Client: The target is Hemerythrin-like domain-containing protein, from Omnitrophica bacterium RIFOXYB12_FULL_50_7.
Target sequence: MSDYIKMWRKEHAQILEVLLQVLQLDIFSRVGQTKLQELKRSLEAHLKSEDLGFFPVLKKAAETDTDLRRELFLFAADMDKIAAETRAFFRKVENDSMGKDIPAEFRRISAMIKSRIFREENLLMKEYEKVTSRK
Starting binder: MISSLLSYLVRIFKKLLKLMKDNGFSEEFIKQFKEKFESFVEDFAKFVKKYFSDDDDEDDIDEILISLIRLLILMIFRSARRERRRR

Backbone model:
Amino acid sequence: MSDYIKMWRKEHAQILEVLLQVLQLDIFSRVGQTKLQELKRSLEAHLKSEDLGFFPVLKKAAETDTDLRRELFLFAADMDKIAAETRAFFRKVENDSMGKDIPAEFRRISAMIKSRIFREENLLMKEYEKVTSRK
Amino acid sequence: MISSLLSYLVRIFKKLLKLMKDNGFSEEFIKQFKEKFESFVEDFAKFVKKYFSDDDDEDDIDEILISLIRLLILMIFRSARRERRRR
């Protein structure tokens, strides 16, 4: 297992831990809001790390692997939807536009974040290891 | 929370295995497909148990699993196409 994969898996574990902590808090409380901002920062840093290191490797391999290219296209479409909904959620929270649906909305984006992490670790990271181990 | 989805998946899985056998897929490929599918579902079930709770919407979890199964099937059949070309 690559040292980079170990790093990204550690980042995933940290995000999941913070996310579960927010789910246990009153999201309307000061403590809940502070933890929610910690989640936002951790997620933004992690996504940037993946954009700089993880996905460029897969995108280069996909130039000569049509099936991998299709997998990445489908993944990216789902990720754009998740990113848009996550961004909209944080915008509502930060603009003090929080209705009573915010806890349900947070559970929904939480499921999307968990889904992304599971897909990366169980499908895409295996492709990453195949591509990097051939060198 | 995952038991009704598992029952549905078992039924779909059995139909898929029969379809593969009826369409001339080798017993070796069918065995490999079965092992990969079962391992993936087991890993997903462990993930759900660890990171989801009774408060989570079961429909969201189901939608996630269906989308993941579609991708898994594509990856497994991609391996089969490459194997046949190499022969």
């Amino acid at each position: 297992m690559s040292d980079y994969i170990k790093m990204w898996r550690k980042e995933h574990a940290q995000i999941l831990e913070v996310l579960l902590q927010v789910l246990q808090l009153d999201i309307f409380s000061r403590v809940g809001q502070t933890k929610l901002q910690e989640l936002k920062r951790s997620l933004e840093a992690h996504l940037k790390s993946e954009d700089l290191g993880f996905f460029p490797v897969l995108k280069k391999a996909a130039e000569t692997d049509t099936d991998l290219r299709r997998e990445l296209f489908l993944f990216a479409a789902d990720m754009d939807k998740i990113a848009a909904e996550t961004r909209a959620f944080f915008r509502k929270v930060e603009n003090d536009s929080m209705g009573k649906d915010i806890p349900a909305e947070f559970r929904r984006i939480s499921a999307m974040i968990k889904s992304r992490i599971f897909r990366e670790e169980n499908l895409l990271m295996k492709e990453y290891e195949k591509v990097t181990s051939r060198k | 929370m995952i038991s009704s989805l598992l029952s549905y998946l078992v039924r779909i899985f059995k139909k898929l295995l029969k379809l593969m056998k009826d369409n001339g897929f080798s017993e070796e490929f069918i065995k490999q497909f079965k092992e990969k599918f079962e391992s993936f579902v087991e890993d997903f079930a462990k993930f759900v148990k660890k990171y989801f709770s009774d408060d989570d919407d079961e429909d969201d979890i189901d939608e996630i699993l269906i989308s993941l199964i579609r991708l898994l099937i594509l990856m497994i059949f991609r391996s089969a196409r490459r194997e046949r070309r190499r022969r």
Every structure and every verdict on binding here is computed, and no experiment stands behind any of it.

Client: The first candidate changes the starting binder at three places: D43E and F47Y on helix 2, and R78K on helix 3. Can this variant out-bind the running best?

Consultant: No, it is predicted to tie, so the starting binder stays the running best. Glu43 still packs on target Phe118, as Asp43 did. Tyr47 keeps Phe47's contacts with target Lys114 and Phe118, adds Leu16, and its side chain hydrogen-bonds to the backbone of Lys114. Arg78 had salt bridges with target Asp65, Glu71 and Glu127; Lys78 keeps only the one to Glu127. The binder's Asp56 also loses its salt bridge with target Arg107. Gains and losses may roughly cancel.

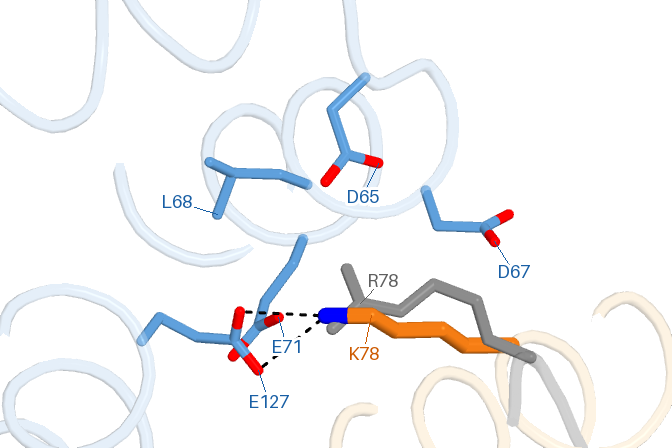
Close-up of R78K with target Asp65, Asp67, Leu68, Glu71 and Glu127; the old side chain is gray, the new one orange and the target's residues blue. Here and below, any dashes link polar atoms that lie close in one sampled model; the discussion ignores those that don't recur across predictions.

Client: Next come F40W on helix 2 and I64Q on helix 3. Might this variant be expected to bind the target more poorly?

Consultant: Yes, poorer binding is predicted, and neither mutation is kept. In the running best, Phe40 packs on target Phe118 and Leu123, and Ile64 on target Ala111 and Ser115. The model settles on no reliable placement for the variant, so its new contacts can't be read. One plausible cause is Gln64, which puts a polar side chain where a greasy one was packed, but F40W came along with it.

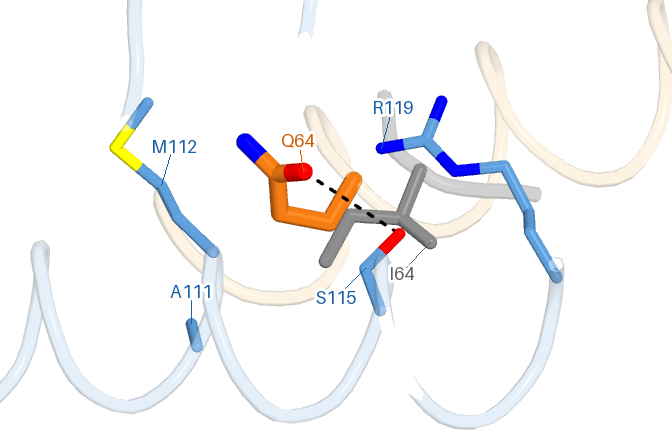
Close-up of I64Q with target Ala111, Met112, Ser115 and Arg119.

Client: Would D55L, in the loop after helix 2, together with R78S on helix 3, disrupt binding to the target?

Consultant: Yes, binding is predicted to be badly disrupted, and the running best is unchanged. Asp55 sits against target Arg107, while Arg78 pairs with target Asp65, Glu71 and Glu127. Again the variant has no trustworthy pose. Both mutations remove a charge that faces opposite charges on the target, which may be the trouble, though the two can't be separated.

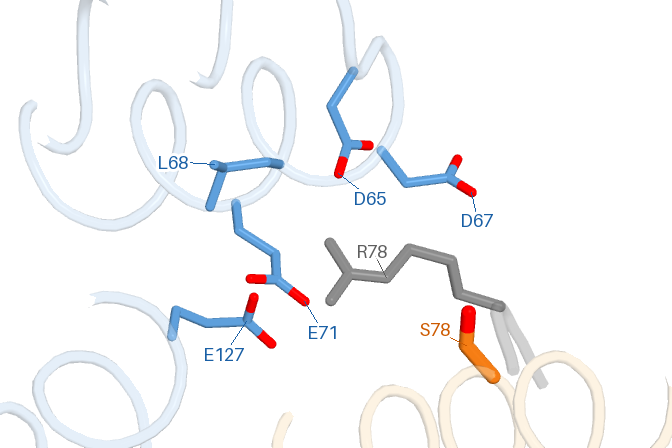
Close-up of R78S, laid onto the earlier design's pose, with target Asp65, Asp67, Leu68, Glu71 and Glu127.

Client: Briefly: I64L, L71I and L74F, all on helix 3, and binding?

Consultant: Improves it, by prediction. All three mutations are carried forward. Leu74 hardly met the target, whereas Phe74 packs on target Asp67, Glu71, Leu123 and Glu127. Leu64 shifts from Ala111 to Phe118 while keeping Ser115. Ile71 holds Leu123 and picks up Asn122, but loses Leu74 and Arg119. The larger ring at 74 fills space that was nearly empty, which is a likely contributor, but the three mutations were never tested apart.

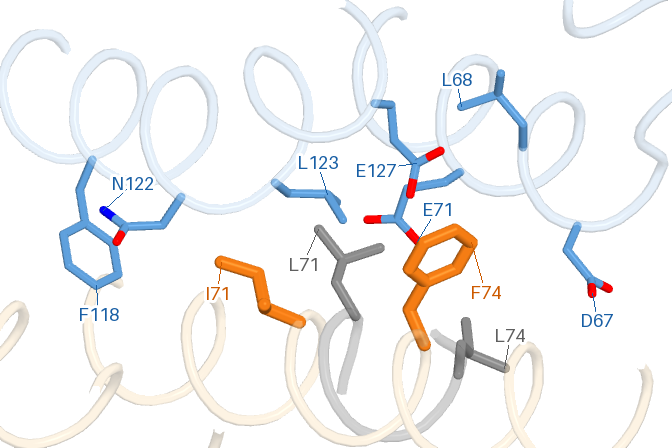
Close-up of L71I and L74F with target Asp67, Leu68, Glu71, Phe118, Asn122, Leu123 and Glu127.

Client: Three on helix 2 now: F40E, D43L and Y51F. After these, how well does this binder bind?

Consultant: Probably far less well than before, so none is kept. In the running best, Phe40 now packs on target Lys126 and Asp43 has little contact. Tyr51 packs on target Leu16, Leu20 and Lys114, and its backbone hydrogen-bonds to Lys114. The variant's pose is too uncertain to show what replaces these contacts, and the blame can't be divided among the three.

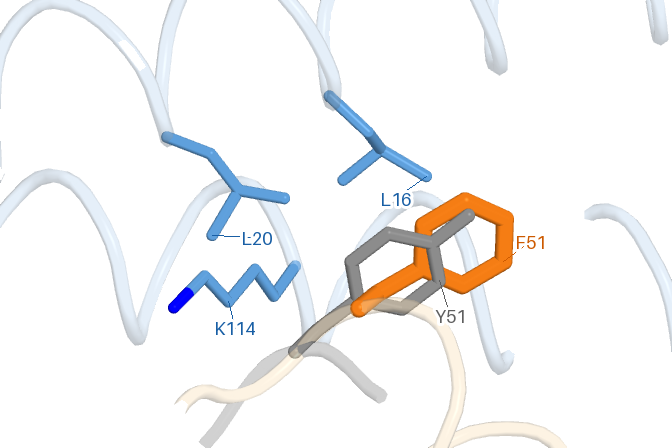
Close-up of Y51F with target Leu16, Leu20 and Lys114.

Client: Is binding gained or reduced with F40L on helix 2 and D60E on helix 3?

Consultant: Gained, according to the prediction, and both mutations join the running best. Leu40 packs on target Phe118 and Asn122 instead of Lys126. Asp60 touched only target Ala111; Glu60 keeps that contact and adds a salt bridge with Arg107. The longer acid probably reaches the arginine better. Nearby, the binder's Ser67 and the backbone of Glu63 now hydrogen-bond to target Ser115. The two mutations share the credit.

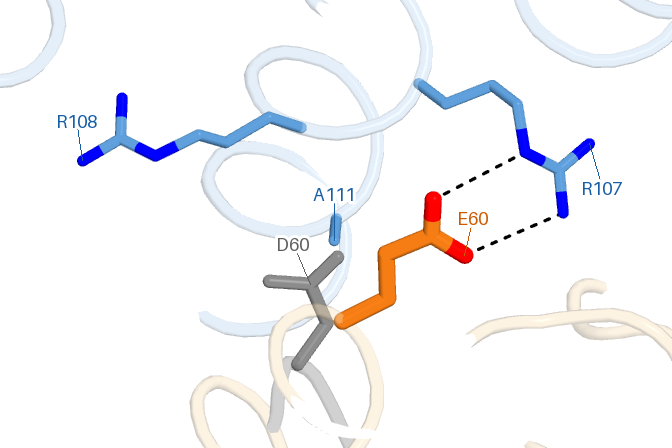
Close-up of D60E with target Arg107, Arg108 and Ala111.

Client: Can the variant with E63S and L64Y, neighbors on helix 3, out-bind the running best?

Consultant: No, it is predicted to fall far short, and the running best stands. The contacts don't explain so large a drop. Ser63 keeps the backbone hydrogen bond to target Ser115 that Glu63 made, and Tyr64 packs on target Phe118, as Leu64 did, and on Ser115 as well. The bulkier ring may fit poorly in a way the contacts don't show.

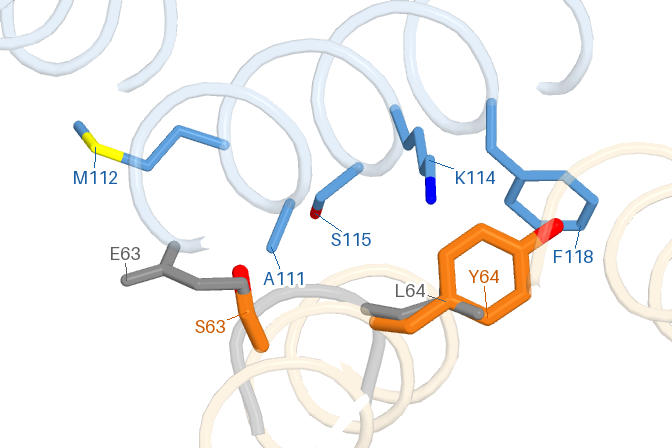
Close-up of L64Y and E63S with target Ala111, Met112, Lys114, Ser115 and Phe118.

Client: Might L40E on helix 2 with R70L on helix 3 be expected to bind the target more poorly?

Consultant: Yes, much poorer binding is predicted, and both are dropped. Glu40 does form a salt bridge with target Lys126, but it gives up Leu40's packing on Phe118 and Asn122. Arg70 lay against target Arg119, a like charge, and Leu70 finds no steady partner. The new salt bridge probably doesn't repay the lost greasy contact at 40, though R70L may share the blame.

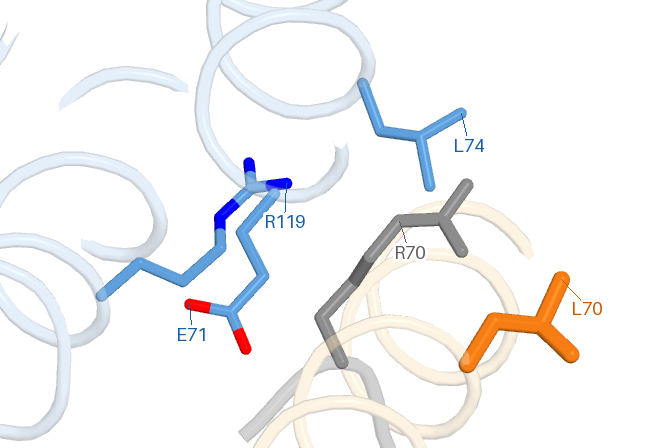
Close-up of R70L with target Glu71, Leu74 and Arg119.

Client: Would S4K on helix 1, with L64A and R78S on helix 3, disrupt binding to the target?

Consultant: No, predicted binding looks about the same, so the running best stays. Position 4 has no steady contact either way. Ala64 loses the packing on target Phe118, though its backbone hydrogen-bonds to Ser115. Ser78 gives up Arg78's salt bridges with target Asp65 and Glu127, and also removes a positive charge from near Lys130. Why these losses cost so little isn't clear from the contacts.

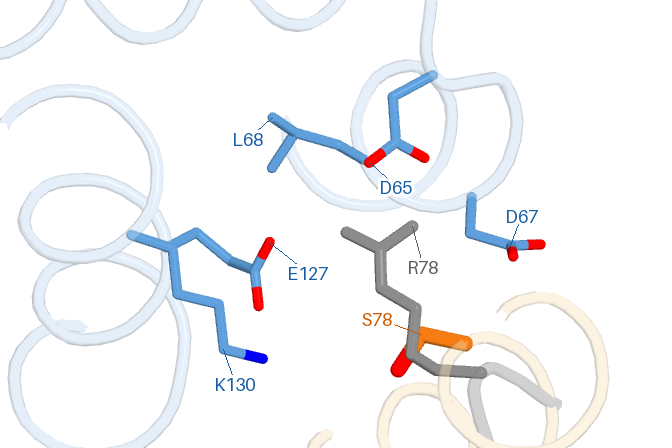
Close-up of R78S with target Asp65, Asp67, Leu68, Glu127 and Lys130.

Client: Briefly: K36Q on helix 2, R70G on helix 3, and binding?

Consultant: No real effect is predicted, and the running best is unchanged. Residue 36 doesn't steadily touch the target before or after. Gly70 drops Arg70's packing on target Arg119 and only grazes Leu123. Arg70 sat beside a like charge, so losing it may cost little.

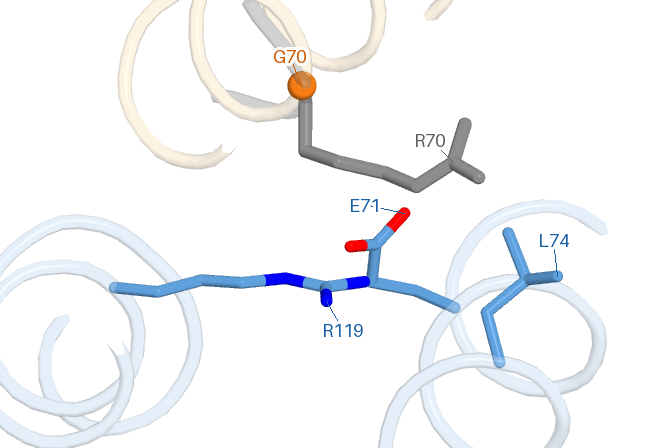
Close-up of R70G with target Glu71, Leu74 and Arg119.

Client: After F47M on helix 2 and R70K on helix 3, how well does this binder bind?

Consultant: Probably about as well as before, so neither is carried forward. Met47 keeps Phe47's packing on target Leu16 and Phe118 but loses Lys114. Lys70 forms a salt bridge with target Asp78 while staying near the like-charged Arg119. Methionine is also large and greasy, which may be why it serves at 47.

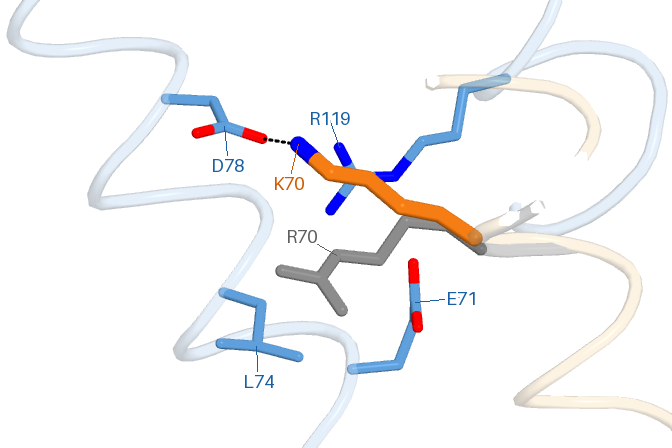
Close-up of R70K with target Glu71, Leu74, Asp78 and Arg119.

Client: Is binding gained or reduced with L64F and R82H, both on helix 3?

Consultant: Reduced, by prediction, and the running best keeps Leu64 and Arg82. Phe64 packs on target Ser115 as well as Phe118, so it has more contact, not less. His82 has no steady contact, where Arg82 was merely near the like-charged Lys130. The contacts therefore don't account for the drop; a ring at 64 may simply be too bulky.

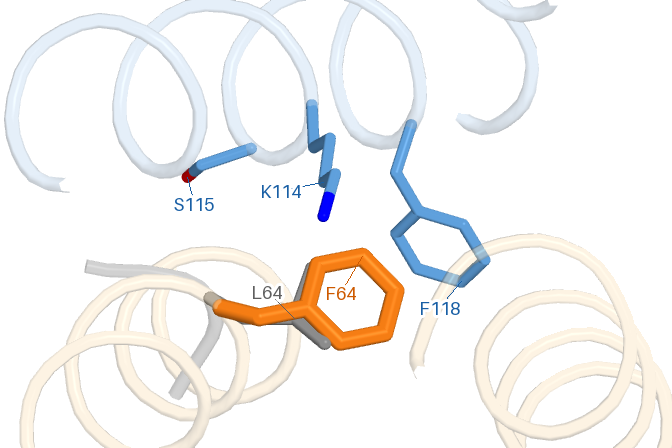
Close-up of L64F with target Lys114, Ser115 and Phe118.

Client: Can the variant with F47E on helix 2, and F74L and R81Q on helix 3, out-bind the running best?

Consultant: No, it is predicted to fall far short, and all three are dropped. Phe47 packs on target Leu16, Lys114 and Phe118; Phe74 on Asp67, Glu71, Leu123 and Glu127; and Arg81 has a salt bridge with Asp67. The variant's pose is unreliable, so its contacts say nothing. Putting a charge at greasy position 47 is a likely problem, but it isn't isolated.

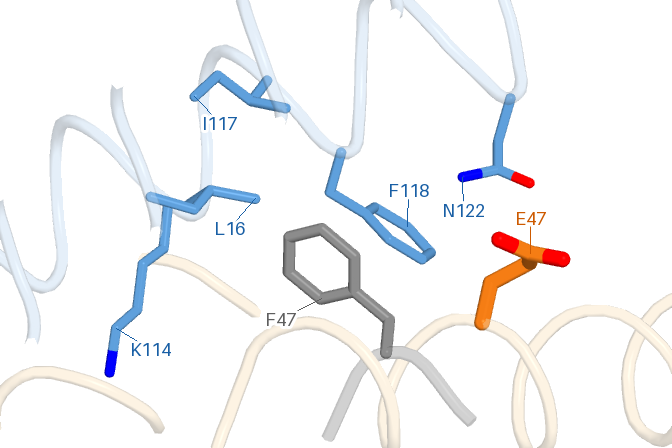
Close-up of F47E with target Leu16, Lys114, Ile117, Phe118 and Asn122.

Client: Might Y51R on helix 2 with F77Y on helix 3 be expected to bind the target more poorly?

Consultant: Yes, much poorer binding is predicted, and the running best stands. Arg51 keeps the packing on target Leu16 and Lys114 and the backbone hydrogen bond to Lys114, but loses Leu20. It also brings a positive charge up to a lysine, a probable penalty. Residue 77 is marginal in both versions, with Tyr77 just brushing target Asp67 and Arg70.

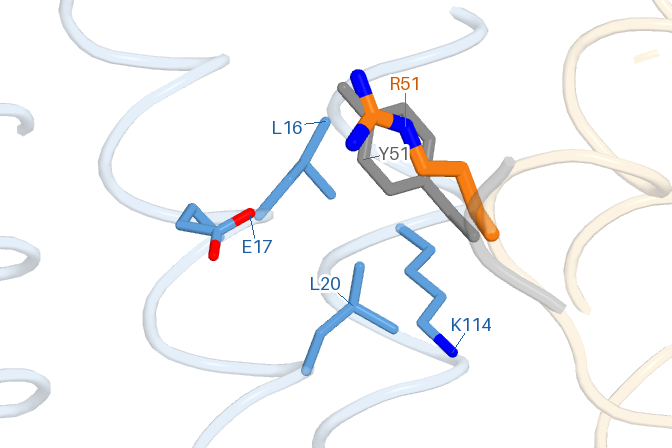
Close-up of Y51R with target Leu16, Glu17, Leu20 and Lys114.

Client: Would F47Y and Y51M on helix 2, plus E63Q on helix 3, disrupt binding to the target?

Consultant: Yes, binding is predicted to weaken, and none is kept. Yet most contacts survive. Tyr47 loses target Leu16 but its side chain hydrogen-bonds to the backbone of Lys114. Met51 retains all of Tyr51's listed contacts. Gln63 keeps its backbone hydrogen bond to Ser115 and adds a side-chain one to the backbone of Met112. The contacts give no clear reason for the decline.

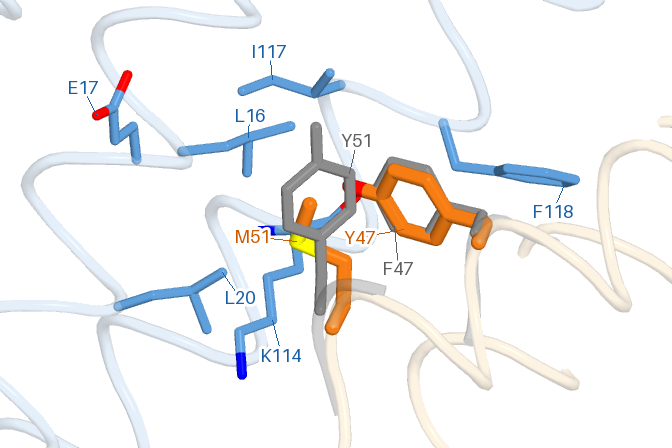
Close-up of F47Y and Y51M with target Leu16, Glu17, Leu20, Lys114, Ile117 and Phe118.

Client: Briefly: E60Y and F74E, both on helix 3, and binding?

Consultant: Impairs it severely, by prediction; the running best is unchanged. Tyr60 packs on target Arg107, Arg108 and Ala111 but loses Glu60's salt bridge with Arg107. Glu74 loses Phe74's broad packing and only grazes target Arg70 and Leu74. An acid near target Asp67, Glu71 and Glu127 is probably repelled, though E60Y may also contribute.

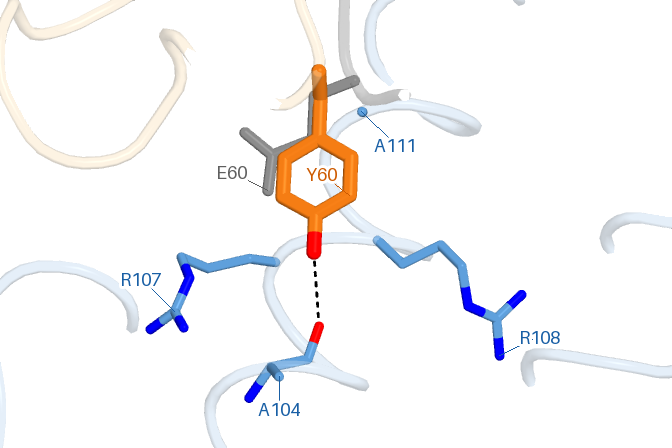
Close-up of E60Y with target Ala104, Arg107, Arg108 and Ala111.

Client: After F13K on helix 1 and S53L in the loop following helix 2, how well does this binder bind?

Consultant: Probably better than before, and both mutations are carried forward. Residue 13 has no steady target contact in either version. Ser53 had none either, but Leu53 packs on target Leu20 and Gln24. That new greasy contact is the likelier source of the gain, although F13K was never tested separately.

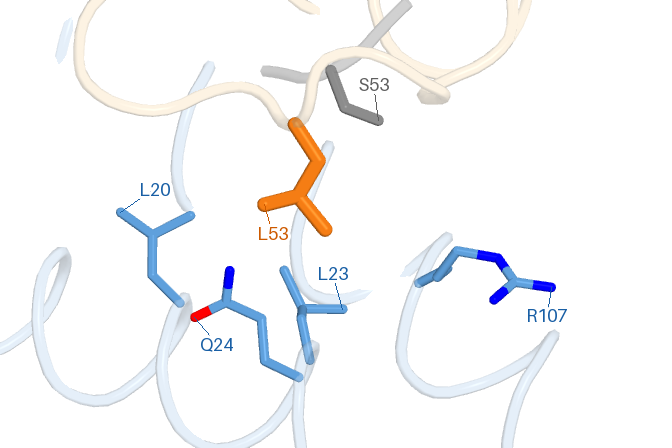
Close-up of S53L with target Leu20, Leu23, Gln24 and Arg107.

Client: Is binding gained or reduced with Y51F on helix 2 and E60D on helix 3?

Consultant: Reduced, by prediction, so neither is kept. Phe51 retains Tyr51's packing on target Leu16 and its backbone hydrogen bond to Lys114. Asp60 has the same charge as Glu60 but loses the salt bridge with target Arg107 and barely meets Ala111. The shorter side chain probably reaches less well, though Y51F may matter too.

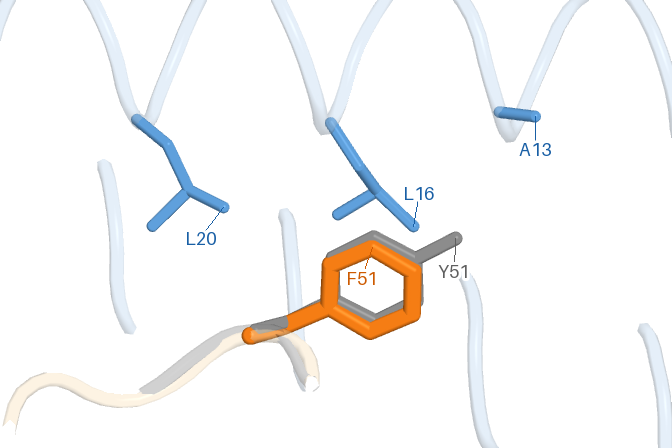
Close-up of Y51F with target Ala13, Leu16 and Leu20.

Client: Which design is the overall best, then?

Consultant: The one carrying I64L, L71I, L74F, F40L, D60E, F13K and S53L, predicted to bind far better than the starting binder.
Final binder: MISSLLSYLVRIKKKLLKLMKDNGFSEEFIKQFKEKFESLVEDFAKFVKKYFLDDDDEDEIDELLISLIRILIFMIFRSARRERRRR

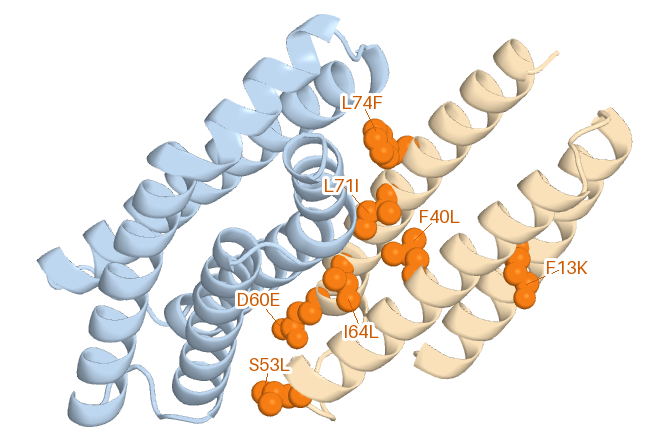
The whole final complex, with the target pale blue, the binder pale orange and the side chains that differ from the start shown as orange spheres.

Client: So what does this target want from a binder?

Consultant: The predictions favor a greasy core around target Phe118, flanked by well-placed charges. On helix 2, position 40 suits leucine; both variants with glutamate there fell far behind. Position 47 wants something large and greasy: methionine tied, tyrosine tied once and sat in a weaker variant once, and glutamate came with a steep loss. Tyr51 is best left alone, since phenylalanine, arginine and methionine all appeared only in weaker variants. Leu53 extends the greasy surface to target Leu20.

On helix 3, position 64 favors a mid-sized greasy side chain. Leucine came with a gain and alanine with a tie, while glutamine, phenylalanine and tyrosine came with losses. Position 74 favors phenylalanine over leucine or glutamate, and position 60 favors glutamate, long enough to pair with target Arg107.

Arg78 and Arg81 face the target's acidic Asp65, Asp67 and Glu127, so positive charge makes sense there. The evidence at 78 is mixed, however: serine came with a severe loss once and a tie once. Position 70 is tolerant, as glycine and lysine both tied. What to avoid is acid in the greasy core or beside the acidic patch, and extra positive charge beside target Lys114. Most mutations were tested in groups, so these are leanings, not rules.